This site asks a binder to cover a mostly helical surface on which exposed hydrophobic side chains lie right beside charged ones. Burying the first kind risks stripping water from the second, so shape and charge have to be matched together. The target is a plasmid stabilization protein from Geoalkalibacter subterraneus, and the binder is an antibody Fv. All structures and binding effects described here are computed, and none is measured.

Target sequence: MAHRIVWSPQALSDVEGIAEYIEQDSPFYARTVVARIVAATRNLVQFPMTGRVVPEMRDFAFREVFAFNYRIIYQVEETVVTIVAVVHGKRLLDTGCDE

Starting design: VH: QVQLQESGPGLVKPSETLSLTCTVSGGSISSSDYEWGWIRQPPGKGLEWIGSILDSGITFYNPSLKSRVTISVDTSKNQFSLKMNSMTAADTAVYYCARVDEYYIEIRGKYVYYYKTYWGQGTLVTVSS VL: QSALTQPPSVSGAPGQRVAISCTGSSANSLVFRRAHWYQQLPRTAPKLLIYGNSNRPSGVPDRFSGSQSGTSASLVITGLQPEDEADYFCQSYLLLELAKVFGTGTKVTVL

Here is the predicted structure of the unmutated complex.
């Protein structure tokens, strides 16, 4: 069964911040980076388990895929994949997640 | 001065493919930092962005049109083009080509935003049997 | 349906002030970091009037001003003149769709 992709407010804010930072150098490159981030999530409609389990989370429902050096962190549920954060690859999540 | 001119057929039959070309003069299409786009406007209605191509070759398309649209560049002719498959009467519109200049300049440690657009005259495309 | 809604028309007498709103749908992940405004005279291509929310290109009179707050942008024309009678479109950007979107358009009538 195909999943629906939903973006959390935090993940949207993360992408906005990434775009704002990059566009000071190149607005067109900022659009390219956002395009890669969005494209990395499209495969999750059919293959939600393709990302690896997020090592700092204690719930197997939280997984990640990558675009450039960005971690795209998502939560898998029955029919919905929620994009919960987009962070630079060296940054550890501040975990408040449970099961 | 950079000038853009659309060319192509004014009449297209239903189900056929529209092909339009934008010829750029007074500037080079292979310069970086430009966006080359297509916009349309049905008679008496609003503007609709169709898609754009960047100097890098990456394309962005209106999601509602993406399945039937291709934008490409021919640097040897200083042109960029629109192909739109499966035309219907709803696609009757004036089609514009455009260039966008978008960048930041650092002035005294502060980034200042600049945006400028150049448009062709537009060409009417009618879809009729 | 466009993700950016404008009033269909506004009107004013010469010398008066008119304002045009451009409001984004909260459902579309719309980002109003930069709104642009275009003026379109009959049977002509649109002309950039305001860019990046509030900047005027060279040659645009200072009676045109723009602003942005939250999910809305606004174009204000003060000292309305007969030549300002035209259609006006806002334009912004859908972050996740990587798509430009134009507002529904506003006809300004000078009485």
């Amino acid at each position: 069964m195909a999943h629906r992709i939903v973006w959390s407010p935090q993940a949207l804010s993360d992408v906005e911040g990434i775009a704002e930072y990059i566009e000071q150098d190149s607005p067109f490159y900022a659009r390219t980076v956002v395009a890669r981030i969005v494209a990395a999530t499209r495969n999750l409609v059919q293959f939600p388990m393709t990302g690896r389990v997020v090592p700092e989370m204690r719930d197997f429902a939280f997984r990640e895929v990558f675009a450039f050096n960005y971690r795209i962190i998502y939560q898998v549920e029955e029919t919905v994949v929620t994009i919960v954060a987009v962070v630079h690859g060296k940054r550890l999540l501040d975990t408040g997640c449970d099961e | 001065q950079v000038q853009l001119q659309e060319s192509g057929p004014g009449l297209v039959k239903p189900s056929e493919t529209l092909s339009l070309t934008c010829t750029v003069s007074g500037g080079s299409i292979s310069s970086s930092d430009y966006e080359w786009g297509w916009i349309r406007q049905p008679p008496g209605k609003g503007l609709e962005w169709i898609g754009s191509i960047l100097d890098s070759g990456i394309t962005f398309y209106n999601p509602s049109l993406k399945s039937r649209v291709t934008i490409s560049v021919d640097t040897s002719k200083n042109q960029f083009s629109l192909k739109m498959n499966s035309m219907t009467a709803a696609d009757t519109a004036v089609y514009y080509c455009a260039r966008v200049d978008e960048y930041y300049i650092e002035i005294r440690g502060k980034y200042v935003y600049y945006y400028k657009t150049y448009w062709g005259q537009g060409t009417l495309v009618t879809v009729s049997s | 349906q466009s993700a950016l809604t404008q009033p269909p028309s506004v009107s004013g007498a010469p010398g008066q002030r008119v304002a045009i709103s451009c409001t984004g749908s909260s459902a579309n992940s719309l980002v109003f970091r930069r709104a642009h405004w275009y003026q379109q005279l009959p049977r002509t291509a649109p002309k950039l009037l305001i860019y990046g929310n509030s900047n005027r290109p060279s040659g645009v009179p200072d009676r045109f001003s723009g602003s942005q707050s939250g999910t809305s942008a606004s174009l204000v024309i003060t000292g309305l003149q007969p030549e300002d009678e035209a259609d006006y479109f806002c334009q912004s950007y859908l972050l996740l769709e990587l798509a430009k979107v134009f507002g529904t358009g506003t006809k300004v009538t000078v009485l």

Numbering runs sequentially along each chain, without an antibody scheme. Binder residues are labeled heavy or light, and all others belong to the target. At the start, light CDR-L3 covers a hydrophobic patch formed by target W7, L12, V15, V34 and A35, while CDR-L1 faces acidic E16, E20 and E23. The heavy chain lies over target Q24, P27 and F28, and both chains meet target R31. Each step mutates the baseline, the best design so far.

## Step 1: Around target P27 and F28

The first mutations are heavy D33E/E102N/Y103F. Heavy E102 rests on target P27 and F28, while heavy D33 grazes F28 and heavy Y103 grazes P27. The variant's affinity is estimated to be far below the baseline's. No reliable pose emerges, so the loss cannot be traced to a contact or a single mutation.

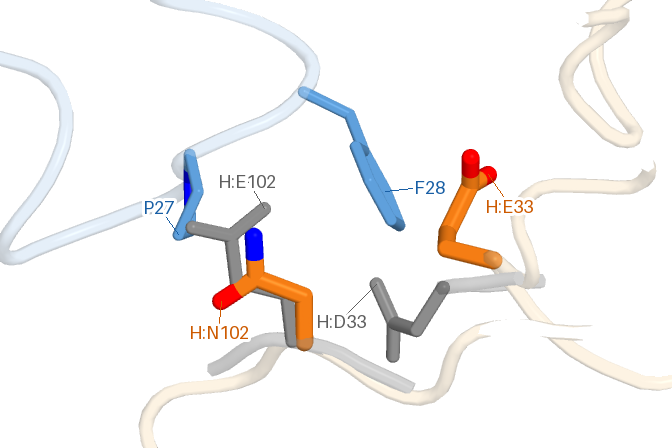
Heavy E102N and D33E near target P27 and F28, with the variant laid onto the earlier pose, old side chains in gray, new ones in orange and target residues in blue. Each close-up shows one of several predicted models, with close polar atoms joined by dashes; the discussion ignores those that don't recur across predictions.

## Step 2: Three heavy-chain loops

Heavy E35A/F60Y/Y104A alters three contacts. Heavy E35 touches target F28 and forms a salt bridge with R31, heavy F60 lies against R31 and A35, and heavy Y104 hydrogen-bonds to E23 while covering Q24 and P27. The predicted change in binding is a large decrease. The complex cannot be placed with confidence. The alanines remove a charge and a ring, either of which could matter.

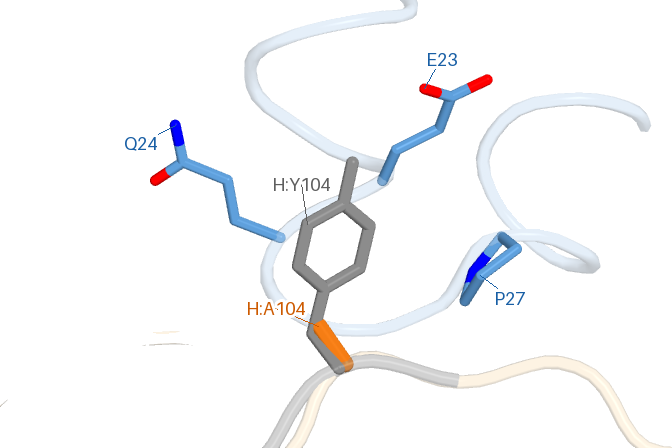
Heavy Y104A beside target E23, Q24 and P27.

## Step 3: Heavy position 102

Heavy E102I replaces the glutamate on target P27 and F28 with a branched hydrocarbon. In the model, this appears to impair binding severely, leaving no trustworthy pose. Hydrophobic neighbors might seem to invite isoleucine, but target R31 is also close, and the acid may help offset its charge.

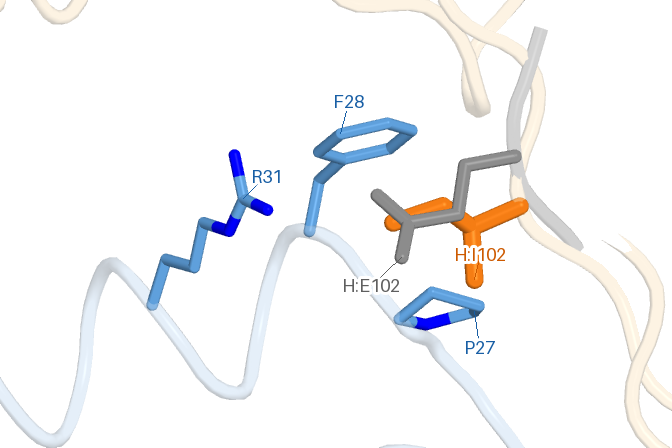
Heavy E102I with target P27, F28 and R31.

## Step 4: Both CDR3 loops

Heavy E102R/Y104D and light L95T change the contacts with target P27/F28, E23/Q24/P27 and V15/E16/V34, respectively. Estimated affinity falls far below the baseline's, and the pose is uncertain. Plausible causes include an arginine near target R31, an aspartate near target E23 and a smaller cover for the valines.

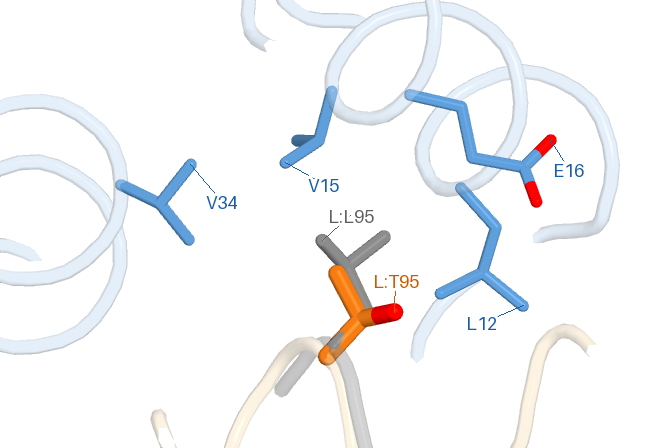
Light L95T among target L12, V15, E16 and V34, with the variant laid onto the earlier pose.

## Step 5: Heavy 102 with CDR-L3

This step combines heavy E102Q with light Y93F/L95D. Heavy E102 sits on target P27 and F28, light Y93 on R31, and light L95 on V15, E16 and V34. The prediction is a steep drop in binding, with no dependable pose. Aspartate seems ill-suited to a spot between valines and a glutamate, though its effect is not isolated.

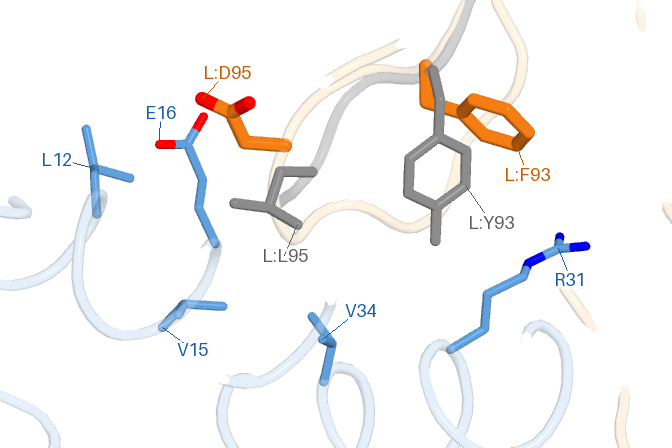
Light L95D and Y93F with target L12, V15, E16, R31 and V34, with the variant laid onto the earlier pose.

## Step 6: Heavy position 60

Heavy F60I removes the ring lying against target R31 and A35. Modeled binding weakens. The isoleucine makes no lasting contact, which suggests that it lacks the ring's reach and flat face. Heavy E102 gains a salt bridge with target R31 and heavy K66 no longer crowds the like charge of target R42, but these apparently do not compensate.

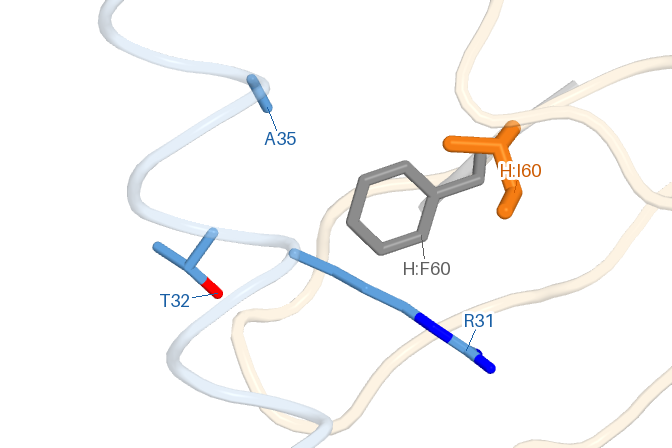
Heavy F60I beside target R31, T32 and A35.

## Step 7: Light position 35

Light A35M enlarges a CDR-L1 residue that has no stable contact with the target. Affinity is estimated to be higher, and the variant becomes the baseline. The methionine also stays off the target. Heavy E102 gains a salt bridge with target R31, but that also happens in step 6, so the contacts do not settle the cause. An indirect effect on loop packing is possible.

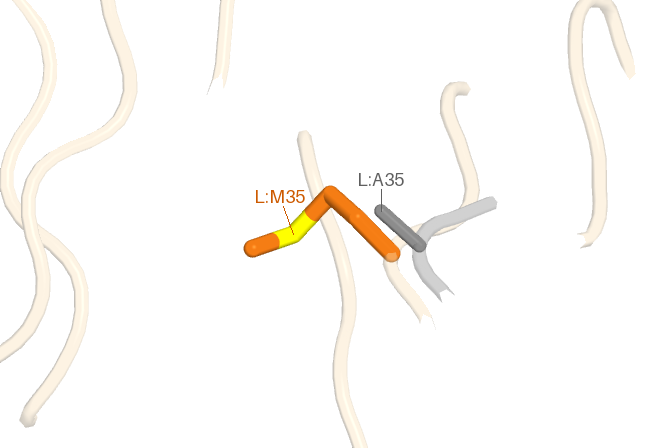
Light A35M, with no target residue close enough to be drawn.

## Step 8: Along CDR-L3

The mutations are light L96W/L98Y/K100D. Light L96 nestles among target W7, L12, V15 and V38, light L98 covers V34 and A35, and light K100 sits near the like-charged R31. The computed result is a large loss of binding, without a credible pose. The two aromatics may be too bulky for the patch, masking any benefit from reversing the lysine's charge.

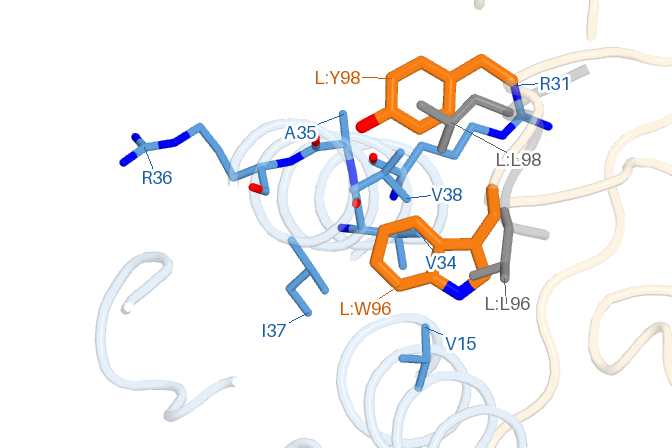
Light L96W and L98Y near target V15, R31 and V34 through V38, with the variant laid onto the earlier pose.

## Step 9: Three loop positions

Heavy I105T joins light S29G/K100Y. Heavy I105 has no regular target contact, light S29 brushes target W7 and L12, and light K100 lies near R31. Together they appear to enhance binding in the model, and all three are carried forward.

Light Y100 now packs against target R31, while light G29 only brushes L12 and heavy T105 stays clear. Light N28 gains a hydrogen bond to the target W7 backbone and light L95 reaches A19, although the heavy chain gives up contacts with F28 and T32. Replacing charge repulsion with ring packing is an attractive explanation, but no variant isolates it.

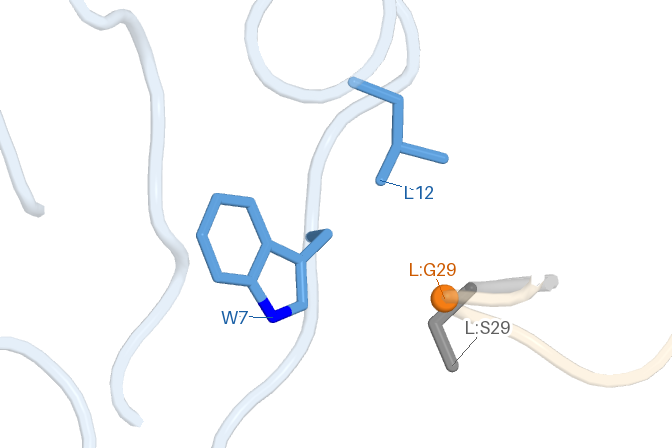
Light S29G beside target W7 and L12.

## Step 10: Heavy 104, light 95 and light 100

Heavy Y104K accompanies light L95V/Y100F. Heavy Y104 hydrogen-bonds to target E23 and touches Q24, light L95 spans V15, E16, A19 and V34, and light Y100 lies on R31. Estimated affinity is far lower than the baseline's.

Heavy K104 forms a salt bridge with target E23 but leaves Q24, and light F100 keeps its place on R31. Light V95 only skims the patch, and CDR-L1 loses contacts with target W7 and E16. The new charge pair seems insufficient to offset the lost packing.

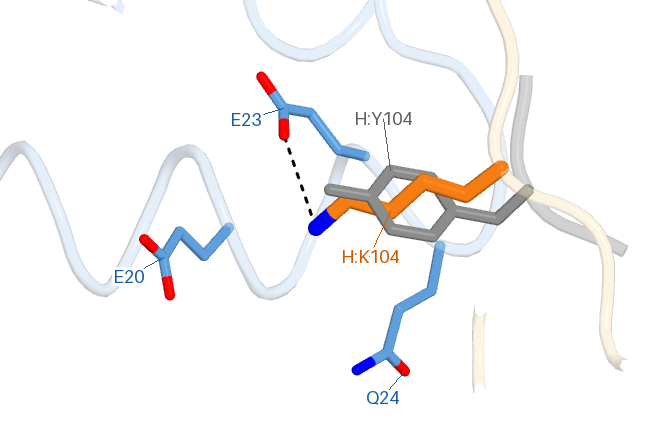
Heavy Y104K with target E20, E23 and Q24.

## Step 11: Heavy 104, light 31 and light 100

Heavy Y104T is paired with light V31P/Y100L. The original residues contact target E23/Q24, L12/E16 and R31, respectively. The predicted change is a sharp decrease in binding. Heavy T104 keeps target Q24 and bonds to the E23 backbone, but light P31 loses L12, light L100 loses R31, and light N28 loses its bond to W7. Shorter reach and a proline-constrained loop may both contribute.

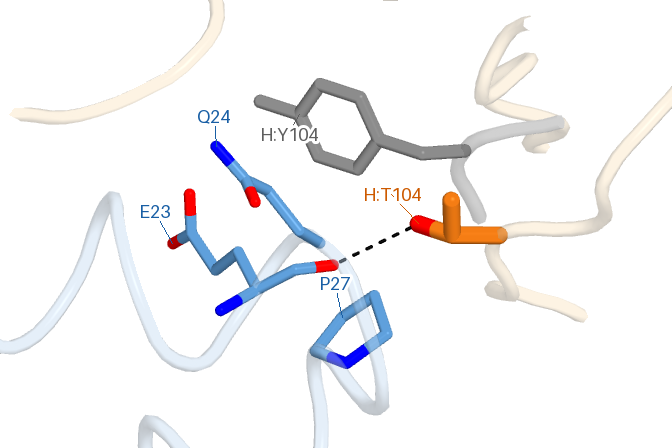
Heavy Y104T with target E23, Q24 and P27.

## Step 12: Heavy position 117

Heavy T117V swaps a hydroxyl for a methyl at a CDR-H3 position off the interface. Modeled binding appears essentially unaffected, and the baseline stays. The valine makes no steady contact either, though light R33 gains packing on target E16. A similarly shaped residue is probably easy to accommodate here.

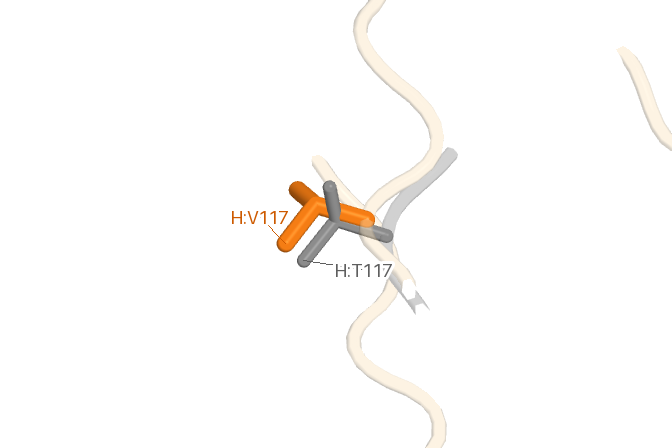
Heavy T117V, with no target residue within drawing range.

## Step 13: Heavy 104 with two leucines

Heavy Y104D and light L95W/L98V replace the tyrosine on target E23 and Q24, the leucine on V15, E16, A19 and V34, and the leucine on V34 and A35. Affinity is estimated to be much lower.

Heavy D104 puts negative charge against target E23. Light W95 reaches target E23, A30 and R31 but leaves V15 and E16, and light V98 shifts to A35 and V38. The bond from light N28 to target W7 also goes. Repulsion and a displaced loop probably outweigh the tryptophan's new contacts.

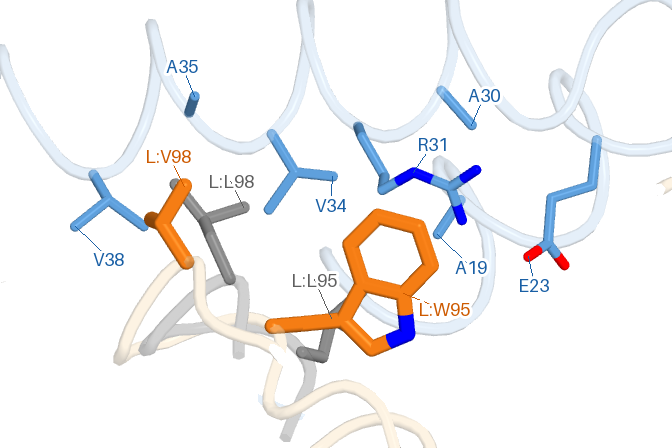
Light L95W and L98V among target A19, E23, A30, R31, V34, A35 and V38.

## Step 14: An aromatic at heavy 102

Heavy E102Y replaces a glutamate that now touches only target P27. The calculation gives a large decrease in binding. The tyrosine covers target P27 and F28, and heavy Y113 moves onto E23 and P27. However, heavy E35, Y104 and Y111 lose packing on target F28, E23 and Q24, respectively. The ring may displace its neighbors, and like every replacement tried here it removes an acid near target R31.

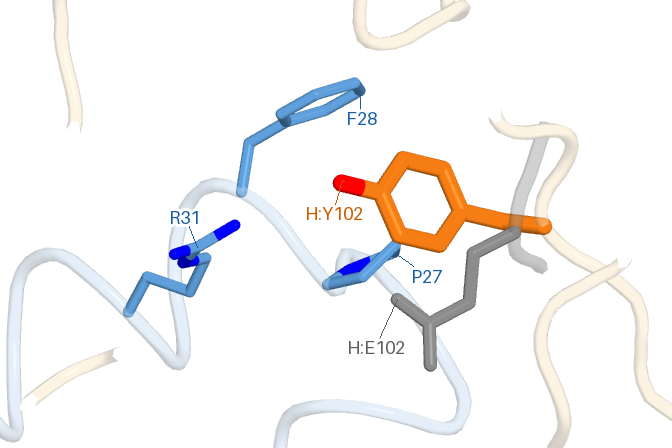
Heavy E102Y with target P27, F28 and R31.

## Step 15: Heavy 33, light 93 and light 96

The mutations are heavy D33R and light Y93L/L96T. Heavy D33 grazes target F28, light Y93 rests on R31, and light L96 covers W7, V15 and V38. In the model, binding is strongly impaired. Heavy R33 and light L93 keep similar contacts, but light T96 barely reaches the patch, and light R33 loses its salt bridge with target E20. Lost hydrophobic burial is a likely contributor.

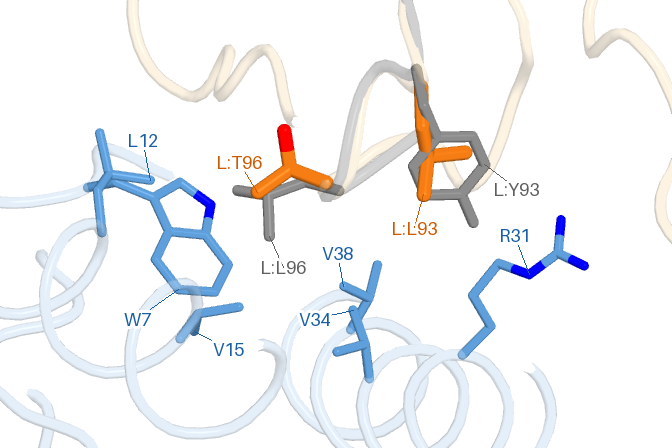
Light L96T and Y93L with target W7, L12, V15, R31, V34 and V38.

## Step 16: Polar light-chain positions

Light N28Q/R34K/E97Q makes three conservative swaps. Light N28 hydrogen-bonds to the target W7 backbone, while light R34 and E97 have no persistent contact in this baseline. Estimated affinity rises, and this becomes the baseline.

Light Q28 keeps the bond and adds packing on target V6, light K34 pairs with E23, and light Q97 stays off the target. Light R33 and L96 add packing on target E16 and L12. Longer reach and better charge pairing may both help, but the credit belongs to the set.

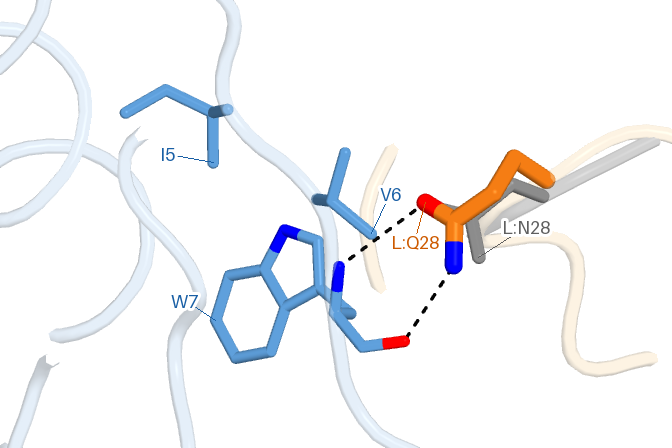
Light N28Q beside target I5, V6 and W7.

## Step 17: Heavy 60, light 28 and light 93

Heavy F60Q comes with light Q28I/Y93W. Heavy F60 and light Y93 both pack against target R31, the tyrosine also hydrogen-bonding to it, and light Q28 holds V6 and the W7 backbone. The predicted effect is a large drop in binding.

Heavy Q60 leaves target R31 for hydrogen bonds with T32 and the F28 backbone. Light I28 moves to target L12, and light W93 touches R31 and V34 without the hydrogen bond. The new contacts apparently cannot replace those surrendered at W7 and R31.

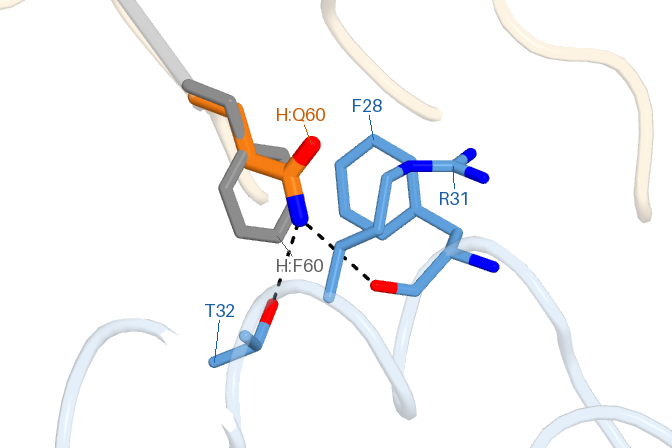
Heavy F60Q with target F28, R31 and T32, with the old binder laid onto the new pose.

## Step 18: Heavy 111, light 95 and light 100

Heavy Y111T and light L95N/Y100Q change residues that touch target Q24, cover V15, E16, A19 and V34, and hydrogen-bond to R31, respectively. Modeled binding appears greatly weakened, and no pose is reliable. All three put in smaller polar side chains, so lost packing is plausible but cannot be localized.

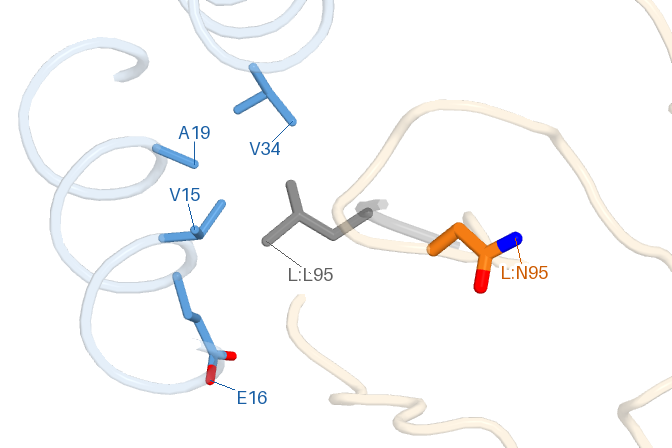
Light L95N among target V15, E16, A19 and V34, with the variant laid onto the earlier pose.

## What the predictions favor

The best design is the step 16 variant, carrying heavy I105T and light N28Q/S29G/R34K/A35M/E97Q/K100Y. It is predicted to bind far better than the starting design, with a confidently modeled interface.

Final design: VH: QVQLQESGPGLVKPSETLSLTCTVSGGSISSSDYEWGWIRQPPGKGLEWIGSILDSGITFYNPSLKSRVTISVDTSKNQFSLKMNSMTAADTAVYYCARVDEYYTEIRGKYVYYYKTYWGQGTLVTVSS VL: QSALTQPPSVSGAPGQRVAISCTGSSAQGLVFRKMHWYQQLPRTAPKLLIYGNSNRPSGVPDRFSGSQSGTSASLVITGLQPEDEADYFCQSYLLLQLAYVFGTGTKVTVL

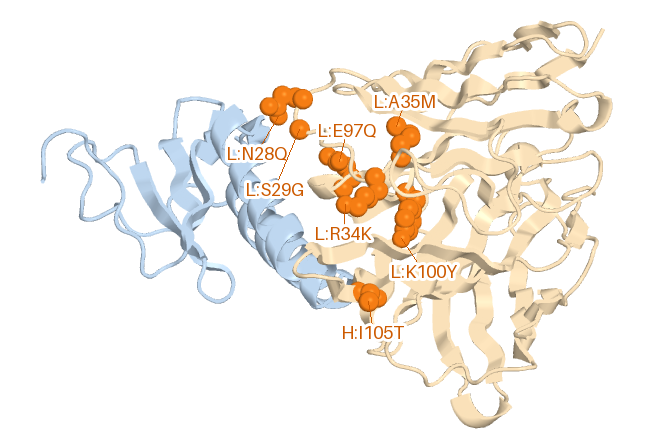
The final complex, with the target in pale blue, the binder in pale orange and side chains that differ from the start as orange spheres.

On the hydrophobic patch from target W7 to V38, the predictions favor leucines at light 95, 96 and 98. Every variant with a smaller, polar or aromatic replacement fares much worse, although each also carries other mutations. At the patch's edge, light Q28 supplies an amide for the target W7 backbone.

The acidic stripe of target E16, E20 and E23 is matched by basic light R33 and K34. Heavy Y104 and Y111 cover the adjoining Q24 region, and heavy L54, S56 and I58 surround target F28. Target R31 is best served by an acid at heavy 35 and rings at heavy 60, light 93 and light 100, with both tyrosines offering hydrogen bonds.

The clearest single-mutation evidence favors keeping heavy E102 and F60 and adopting light M35, whose predicted benefit remains unexplained. The grouped results more tentatively argue against like charges facing target E23 or R31, against shortening heavy Y104, and against trading established packing for an extra salt bridge or a larger ring.